# Reading a nanobody interface with an autophagy-related protein

The target is an autophagy-related protein from Pentapetalae, possibly a single domain of it: MGKATAKRFKEEFTLEQRVQESRDMIAKHPDRVPVVAERYKKSDLPDLDKKKFLVPRDMPVGQFIRTLSGRLGVDPGKAMFVFVGNTLPQISSTIESVYNSYKEEDGFLYMCYGTENTFGSL

The starting binder is a nanobody (VHH): EVQLVESGGGLVQPGGSLRLSCVGSGRLYSADAMGWYRQAPGQEPEFLARIESDGSTKYADSVKGRFTISRDLAKSTVYLQMDYLKPEDTAVYYCNAIFRRRRIAAWGQGTQVTVSS

Backbone model:
Amino acid sequence: MGKATAKRFKEEFTLEQRVQESRDMIAKHPDRVPVVAERYKKSDLPDLDKKKFLVPRDMPVGQFIRTLSGRLGVDPGKAMFVFVGNTLPQISSTIESVYNSYKEEDGFLYMCYGTENTFGSL
Amino acid sequence: EVQLVESGGGLVQPGGSLRLSCVGSGRLYSADAMGWYRQAPGQEPEFLARIESDGSTKYADSVKGRFTISRDLAKSTVYLQMDYLKPEDTAVYYCNAIFRRRRIAAWGQGTQVTVSS
């Protein structure tokens, strides 16, 4: 059973605020894309203090997951992954390719993070 | 980064068998565990089977006795033999590889299995 869910980014900010924020981020850093990473509700991982990231376009998903695991202090015995929509992106894919395929109307790419135990494994 | 590719899915009649393959690029032989999951439309992924680096295996109760995980490390391949297939086994099947020291799970793109008359 996952922890109680903290307030989601979309619940904290209106659509207009999110659209303006993503546009500003992209305008200032065209080599990066805006990403929101949040805990999958059934995961036992902690929530991130800062959910909003500006990620280099050429960064592999695997590298971004390693960045998240470092910030979360994930136990060395656990393996992380991310959801995007209902999809598990390959760790070799670039953040740009995932962004282009899955960005939402507000201009953000939304990811949920979890561990190998999230889906009822041993 | 490791890249995983599943194959062997398809259409099969109830009671039939399929063998899925998952080929890994890179250093798949260094994975701590490899496994299979499936996802039916509108549902979360479901664990099916795992094989640890020491060769020990574990299965979900729903497939125990019907599904068998195995591997060929020389070919960087993990297999799922599926016997006595039922319509409720219809799903996209994913393999994964677990790298605990790296704190990362790699997933394939999935292969469709459809069990229907």

Residues are numbered sequentially along each chain, without an antibody numbering scheme. Every structure and effect described here comes from computational modelling of the interface, and none is measured.

The site includes a target strand carrying Met80 and Phe81, a helix carrying Gly62, Ile65 and Arg66, and nearby loops. The binder's CDR3 loop pairs with the backbone of target Met80, while its framework reaches target Lys42, Gln90 and Phe119. Each variant is compared with the reference, the best design up to that point, beginning with the starting nanobody.

## 1. R102P

What happens when proline replaces arginine in CDR3?

Prediction: R102P comes out far behind. Binder Arg102 sits near target Arg66, an unfavorable pairing of positive charges. Proline removes that charge, but the model no longer places the binder with confidence. Its rigid ring and missing backbone NH may not suit this loop.

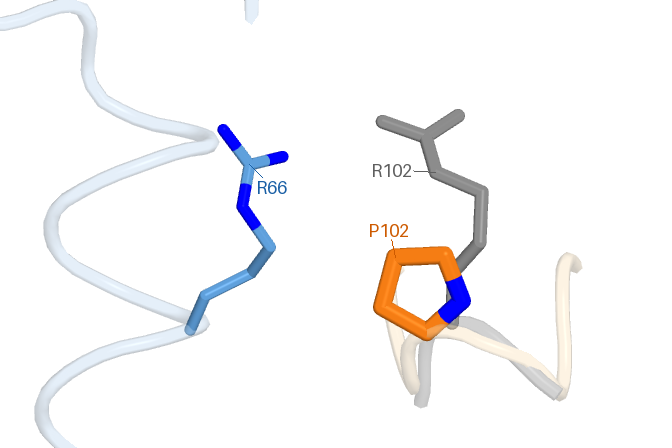
R102P beside target Arg66, with the old side chain in gray, the new one in orange and the target in blue. Only one of the repeated predictions is pictured each time, with dashes for its possible hydrogen bonds; some don't hold up in repeat predictions, and the text doesn't count them.

## 2. R102S/I104L

How does serine fare there, together with leucine at CDR3 position 104?

Prediction: The variant is about level with the reference. Binder Ser102 only grazes target Arg66. Like the isoleucine before it, binder Leu104 rests on target Gly62 and Ile65, but it trades Ile91 for Arg66. The mutations could each be neutral or could cancel out, and neither is kept.

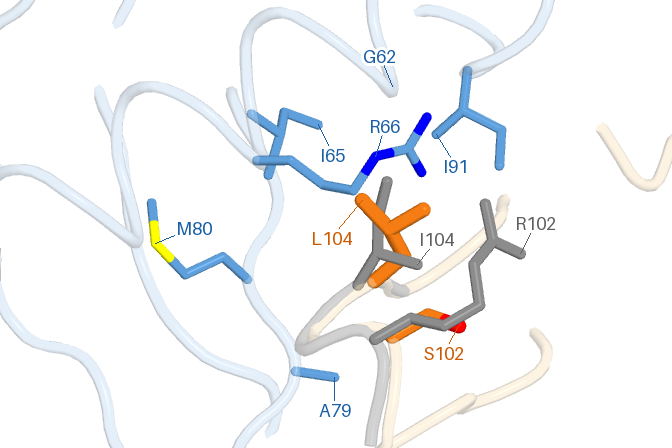
R102S/I104L with target Gly62, Ile65, Arg66 and Ile91.

## 3. I104Y

What does an aromatic ring do at position 104?

Prediction: I104Y is expected to weaken binding. Binder Tyr104 still meets target Ile65 and Ile91, but leaves Gly62 for Arg66. Framework contacts also rearrange, with binder Pro45 losing target Phe83. The ring may be too bulky to sit against the helix without shifting the nanobody.

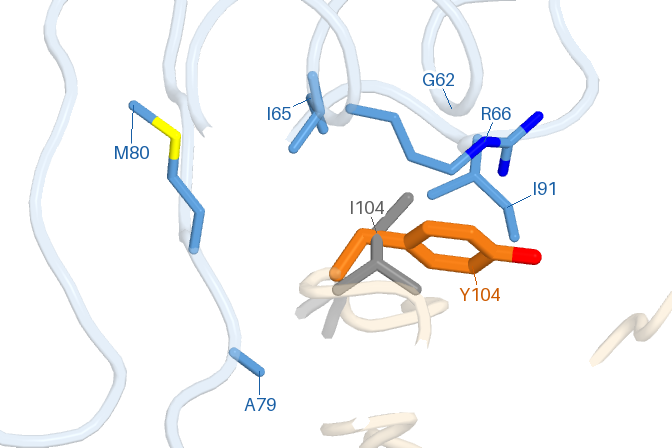
I104Y with target Gly62, Ile65, Arg66 and Ile91.

## 4. R100T/R103G

What follows from shortening two other CDR3 arginines?

Prediction: This pair falls behind, and its placement on the target is uncertain. In the reference, binder Arg100 forms a salt bridge with target Glu116, while binder Arg103 hydrogen-bonds to the backbone of target Val74 and lies against Pro76. Threonine and glycine probably lack that reach, though either could be responsible.

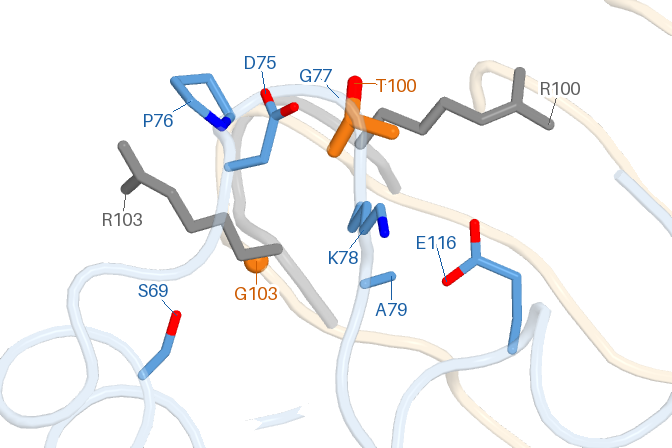
R100T/R103G with target Pro76, Gly77 and Glu116.

## 5. R100H/R102Q

And if CDR3 takes histidine at 100 and glutamine at 102?

Prediction: R100H/R102Q comes out ahead. Binder His100 replaces the salt bridge to target Glu116 with a hydrogen bond, adds another to the Gly77 backbone, and lies against Gly77 and Lys78. Binder Gln102 hardly meets target Arg66 but removes the like charge beside it. Both changes plausibly help, although their shares are unknown. Both enter the reference.

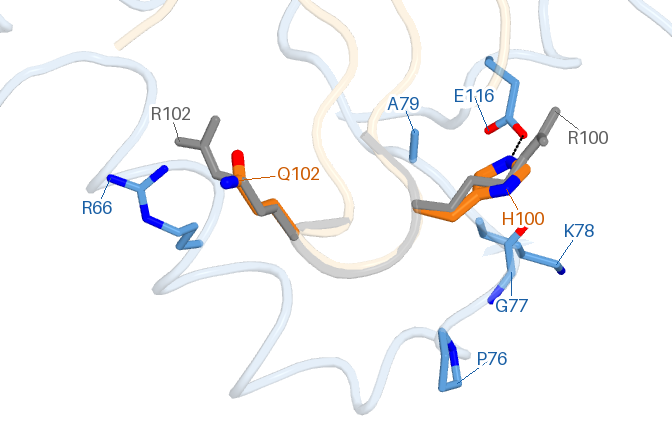
R100H/R102Q with target Arg66, Gly77, Lys78 and Glu116.

## 6. R50N/I104M

How do asparagine in CDR2 and methionine in CDR3 work together?

Prediction: They are expected to weaken binding. Binder Met104 keeps isoleucine's contacts with target Gly62 and Ile91, and binder Asn50 settles against target Leu122. However, binder His100 loses its hydrogen bond to target Glu116. That loss may matter, but it cannot be assigned to either mutation.

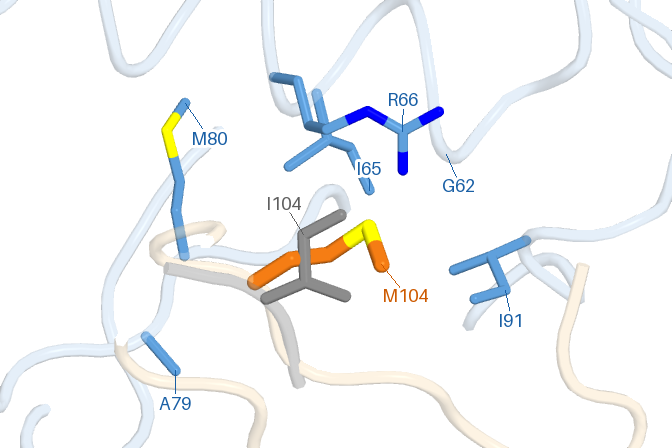
I104M with target Gly62, Ile65 and Ile91.

## 7. F99M/I104V

What about methionine at 99 and valine at 104, both in CDR3?

Prediction: Modelled binding strengthens. Binder residue 99 stays at the fringe of the interface, near target Ala79. Binder Val104 rests on target Gly62 and Ile65, where isoleucine touched Gly62 and Ile91, and binder Glu1 gains contacts with target Pro60, Gly62 and Gln63. A smaller residue may let the nanobody settle closer to the helix, though valine is not tested alone. The pair is carried forward.

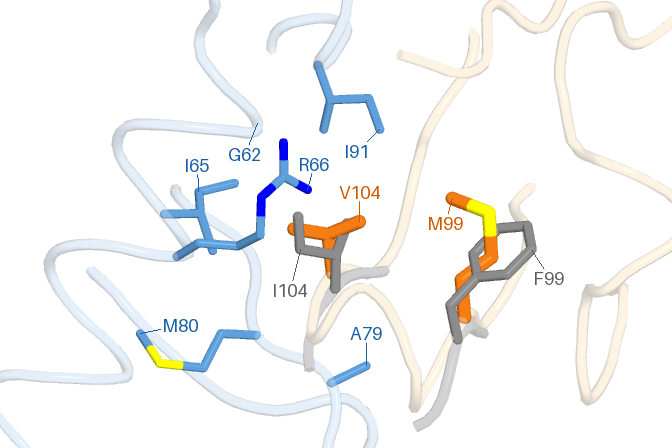
F99M/I104V with target Gly62, Ile65, Ala79 and Ile91.

## 8. H100L/R103F

What is the effect of making these two CDR3 positions hydrophobic?

Prediction: The variant drops far behind. Binder Leu100 still lies against target Gly77 and Lys78, but cannot make histidine's hydrogen bonds to Gly77 and Glu116. Binder Phe103 covers target Ser69, Val74 and Pro76, yet gives up arginine's bonds to Ser69 and the Val74 backbone. Nonpolar contact seems a poor substitute along this polar edge.

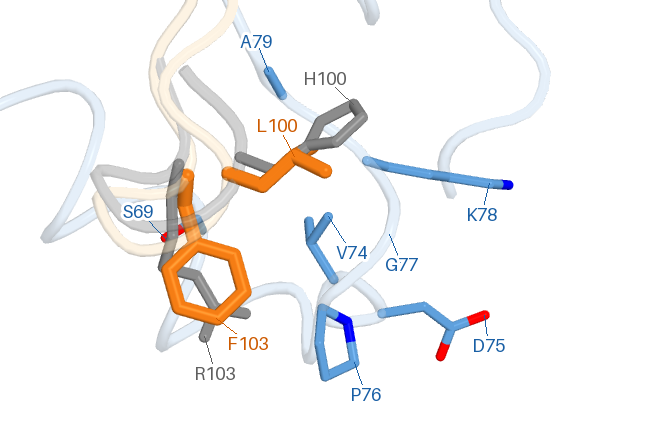
H100L/R103F with target Ser69, Val74, Pro76, Gly77 and Lys78.

## 9. A105V

What changes when the CDR3 alanine at 105 becomes valine?

Prediction: A105V is expected to strengthen binding. Binder Val105 retains the backbone hydrogen bond with target Met80 and adds side-chain contact with Ala79, Phe81 and Glu116. Binder Val104 also reaches target Ile91. Valine favors strand conformations and probably fills space that alanine leaves empty. It joins the reference.

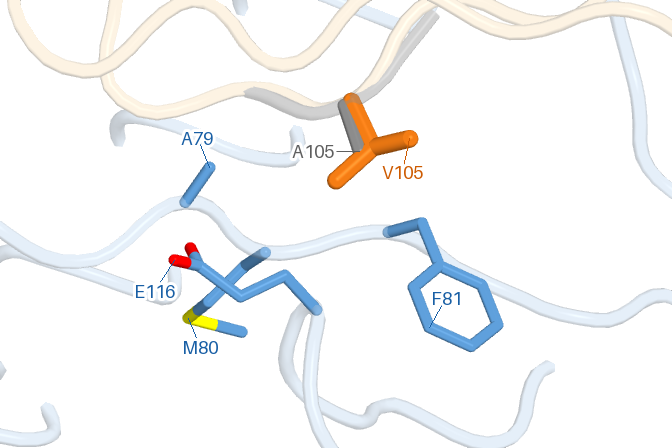
A105V with target Ala79, Met80, Phe81 and Glu116.

## 10. R103M/V105L

How does CDR3 respond to methionine at 103 and leucine at 105?

Prediction: The pair comes out behind. Both residues keep their backbone pairing with target Met80. Binder Met103 touches target Ser69 and Val74 without arginine's hydrogen bonds to them, and binder Leu105 loses target Ala79. Either the missing bonds or the different side-chain shape could explain the decline.

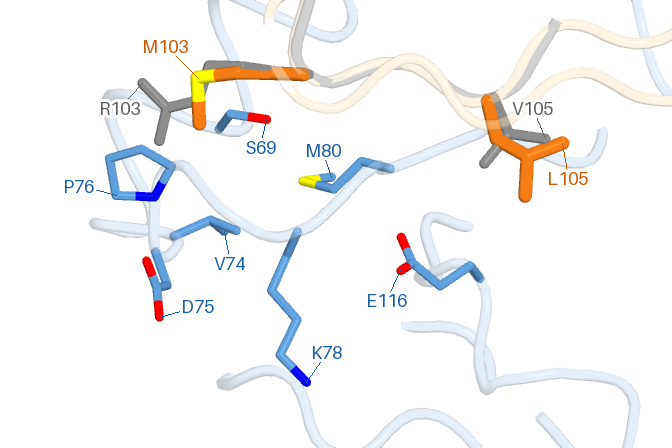
R103M/V105L with target Ser69, Val74, Met80 and Glu116.

## 11. M99I/A106M

What do isoleucine at 99 and methionine at 106 bring to CDR3?

Prediction: Computed binding weakens sharply. Binder Ile99 remains marginal, and binder Met106 touches target Ile91 as alanine does. Nearby, binder Glu1 loses target Pro60, Ile91 and its salt bridge with Arg66. The longer methionine may crowd the binder's N-terminus, although the isoleucine could also contribute.

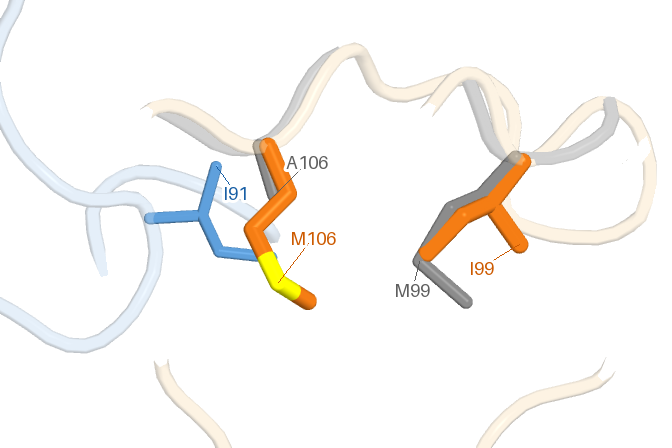
M99I/A106M with target Ile91.

## 12. K58W/V104W

What if tryptophan goes into both CDR2 and CDR3?

Prediction: K58W/V104W trails by a wide margin. Binder Trp58 mostly loses lysine's contact with target Leu122. Binder Trp104 adds target Arg66 to valine's partners, but binder Glu1 loses its salt bridge to that arginine, along with target Pro60 and Ile91. Crowding at the helix is plausible, though the CDR2 mutation may share the cost.

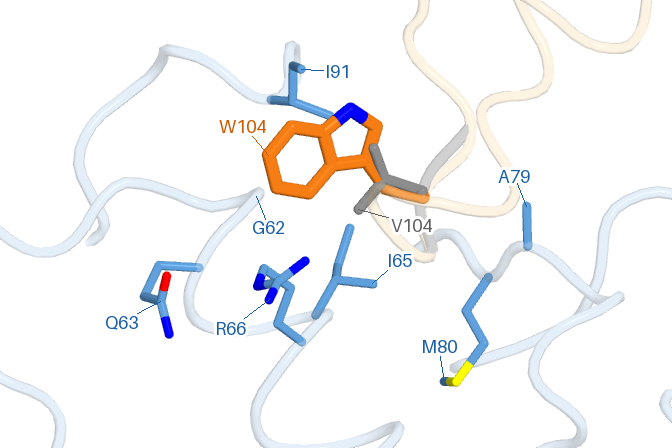
V104W with target Gly62, Ile65, Arg66 and Ile91.

## 13. R50T/I98V

What comes of smaller side chains at 50 in CDR2 and 98 in CDR3?

Prediction: There is little difference. Binder Thr50 keeps the contact with target Leu122, and binder Val98 keeps the one with target Glu116. The longer side chains appear unnecessary for these contacts. The reference stays as it is.

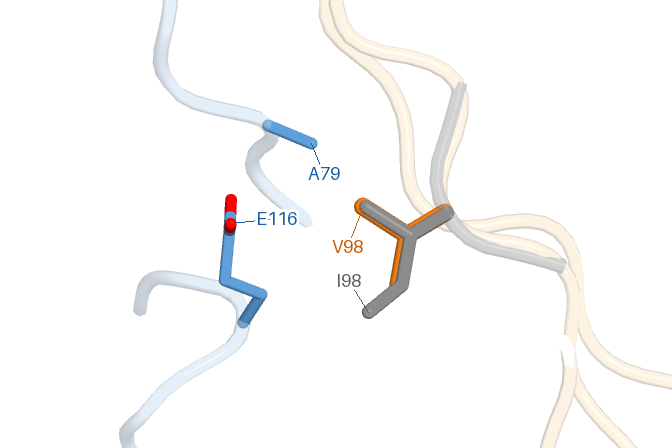
R50T/I98V, showing I98V with target Ala79 and Glu116.

## 14. V104F

How does phenylalanine alone compare with valine at 104?

Prediction: V104F lands behind. Binder Phe104 meets the same target residues as valine, namely Gly62, Ile65 and Ile91, but binder Glu1 loses target Pro60 and the Arg66 salt bridge. Since phenylalanine lacks tyrosine's hydroxyl, bulk is the likelier problem with rings here.

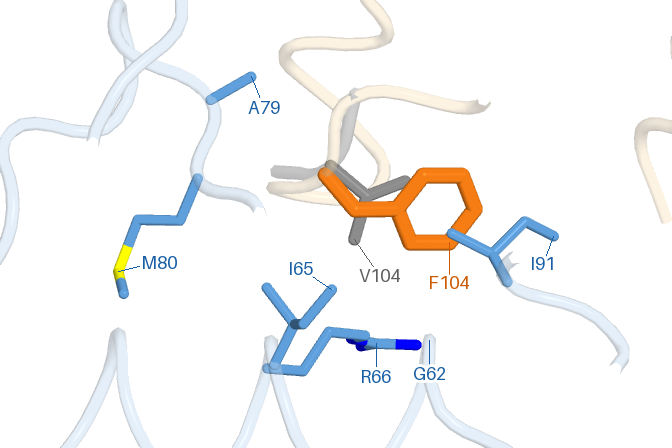
V104F with target Gly62, Ile65, Arg66 and Ile91.

## 15. R50V

What does valine do in place of the CDR2 arginine?

Prediction: Expected binding is essentially unchanged. Binder Val50 only brushes target Leu122, where arginine makes fuller contact. Together with the threonine variant, this suggests that position 50 contributes little. Arginine remains in the reference.

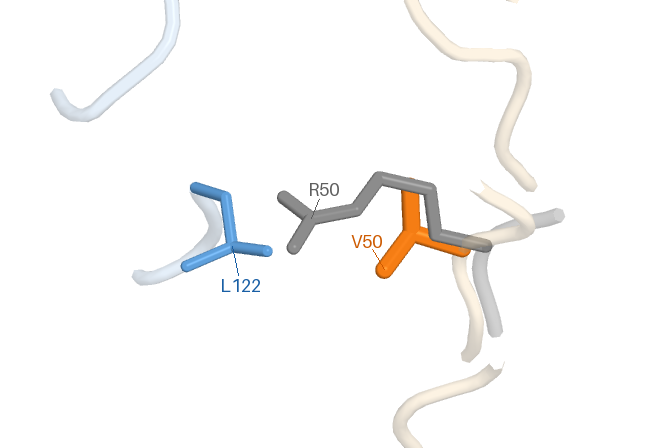
R50V with target Leu122.

## 16. V105D

How does a negative charge fare at CDR3 position 105?

Prediction: V105D is expected to weaken binding greatly. Binder Asp105 keeps the backbone bond with target Met80 but loses valine's contacts with Ala79, Phe81 and Glu116. A carboxylate is probably ill suited to this largely nonpolar patch and may also repel target Glu116.

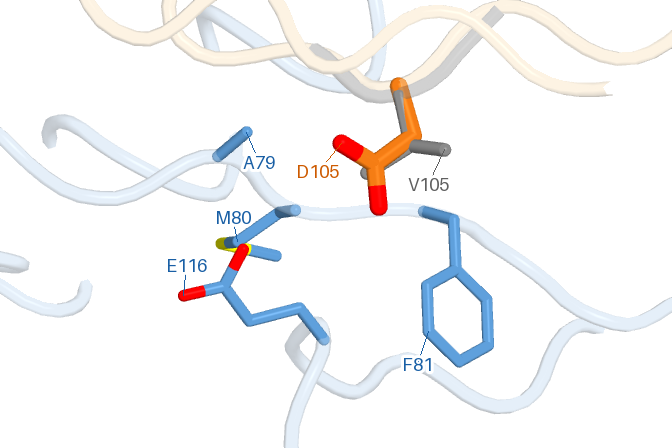
V105D with target Ala79, Met80, Phe81 and Glu116.

## 17. Q102W/V104Y

What happens with aromatic residues at both 102 and 104 in CDR3?

Prediction: The variant finishes far behind, with no reliable binding arrangement. In the reference, the backbone of binder Gln102 hydrogen-bonds to target Arg66, and binder Val104 sits against the same helix. The rings may overcrowd that surface, but the uncertain structure cannot show how.

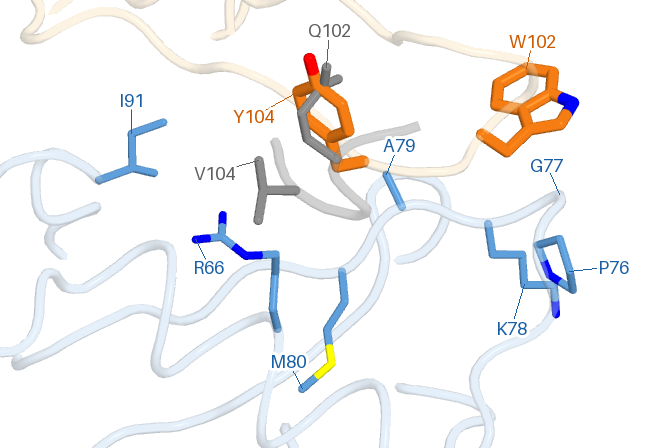
Q102W/V104Y with target Arg66, Ala79, Met80 and Ile91.

## 18. K58M

What is the result of exchanging the CDR2 lysine for methionine?

Prediction: K58M roughly ties with the reference. Binder Met58 lies against target Leu122 just as lysine does. A flexible, unbranched side chain seems sufficient, with no evident need for the charge. The mutation is not adopted.

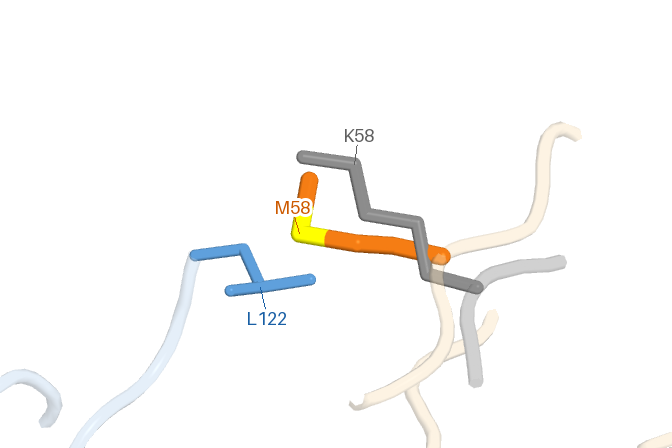
K58M with target Leu122.

## 19. Q102W

What does tryptophan at 102 do by itself?

Prediction: Modelled binding weakens. Binder Trp102 scarcely touches target Arg66, and the backbone hydrogen bond to it disappears. Binder Glu1 also loses target Pro60 and Ile91, and binder Leu4 loses its bond to target Gln90. The ring seems to disturb the fit while offering little contact of its own.

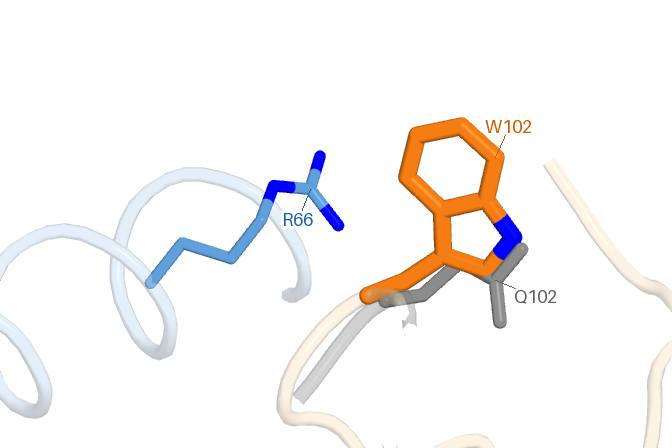
Q102W with target Arg66.

## What this target wants from a binder

The best design is variant 9, which carries F99M/R100H/R102Q/I104V/A105V. It comes out far ahead of the starting nanobody in the prediction, and its interface is modelled with confidence.

Its sequence is: EVQLVESGGGLVQPGGSLRLSCVGSGRLYSADAMGWYRQAPGQEPEFLARIESDGSTKYADSVKGRFTISRDLAKSTVYLQMDYLKPEDTAVYYCNAIMHRQRVVAWGQGTQVTVSS

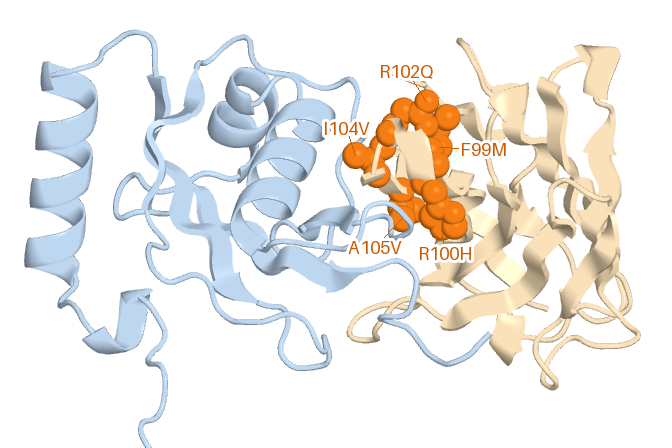
The final complex, with the target in pale blue, the binder in pale orange and the side chains that differ from the start as orange spheres.

The predictions favor a CDR3 that pairs with the backbone of target Met80 through binder positions 103 and 105 and presents compact hydrophobic side chains. Valine at binder position 105, against target Ala79 and Phe81, is the only gain traced to a single mutation. Valine also suits binder position 104, against target Gly62, Ile65 and Ile91. The best design retains binder Ala106 beside target Ile91.

Along the polar edge, the predictions favor hydrogen bonding: binder His100 to target Gly77 and Glu116, and binder Arg103 to target Ser69 and Val74. That evidence comes from paired mutations. A neutral polar residue such as glutamine fits binder position 102, beside target Arg66. Binder positions 50, 58 and 98 tolerate some substitutions without gain.

The predictions argue against proline or tryptophan at binder position 102, aromatic rings at 104 and aspartate at 105. They also favor leaving room for the binder's N-terminus, since several variants that fall behind loosen the contacts of binder Glu1 with target Pro60, Arg66 or Ile91.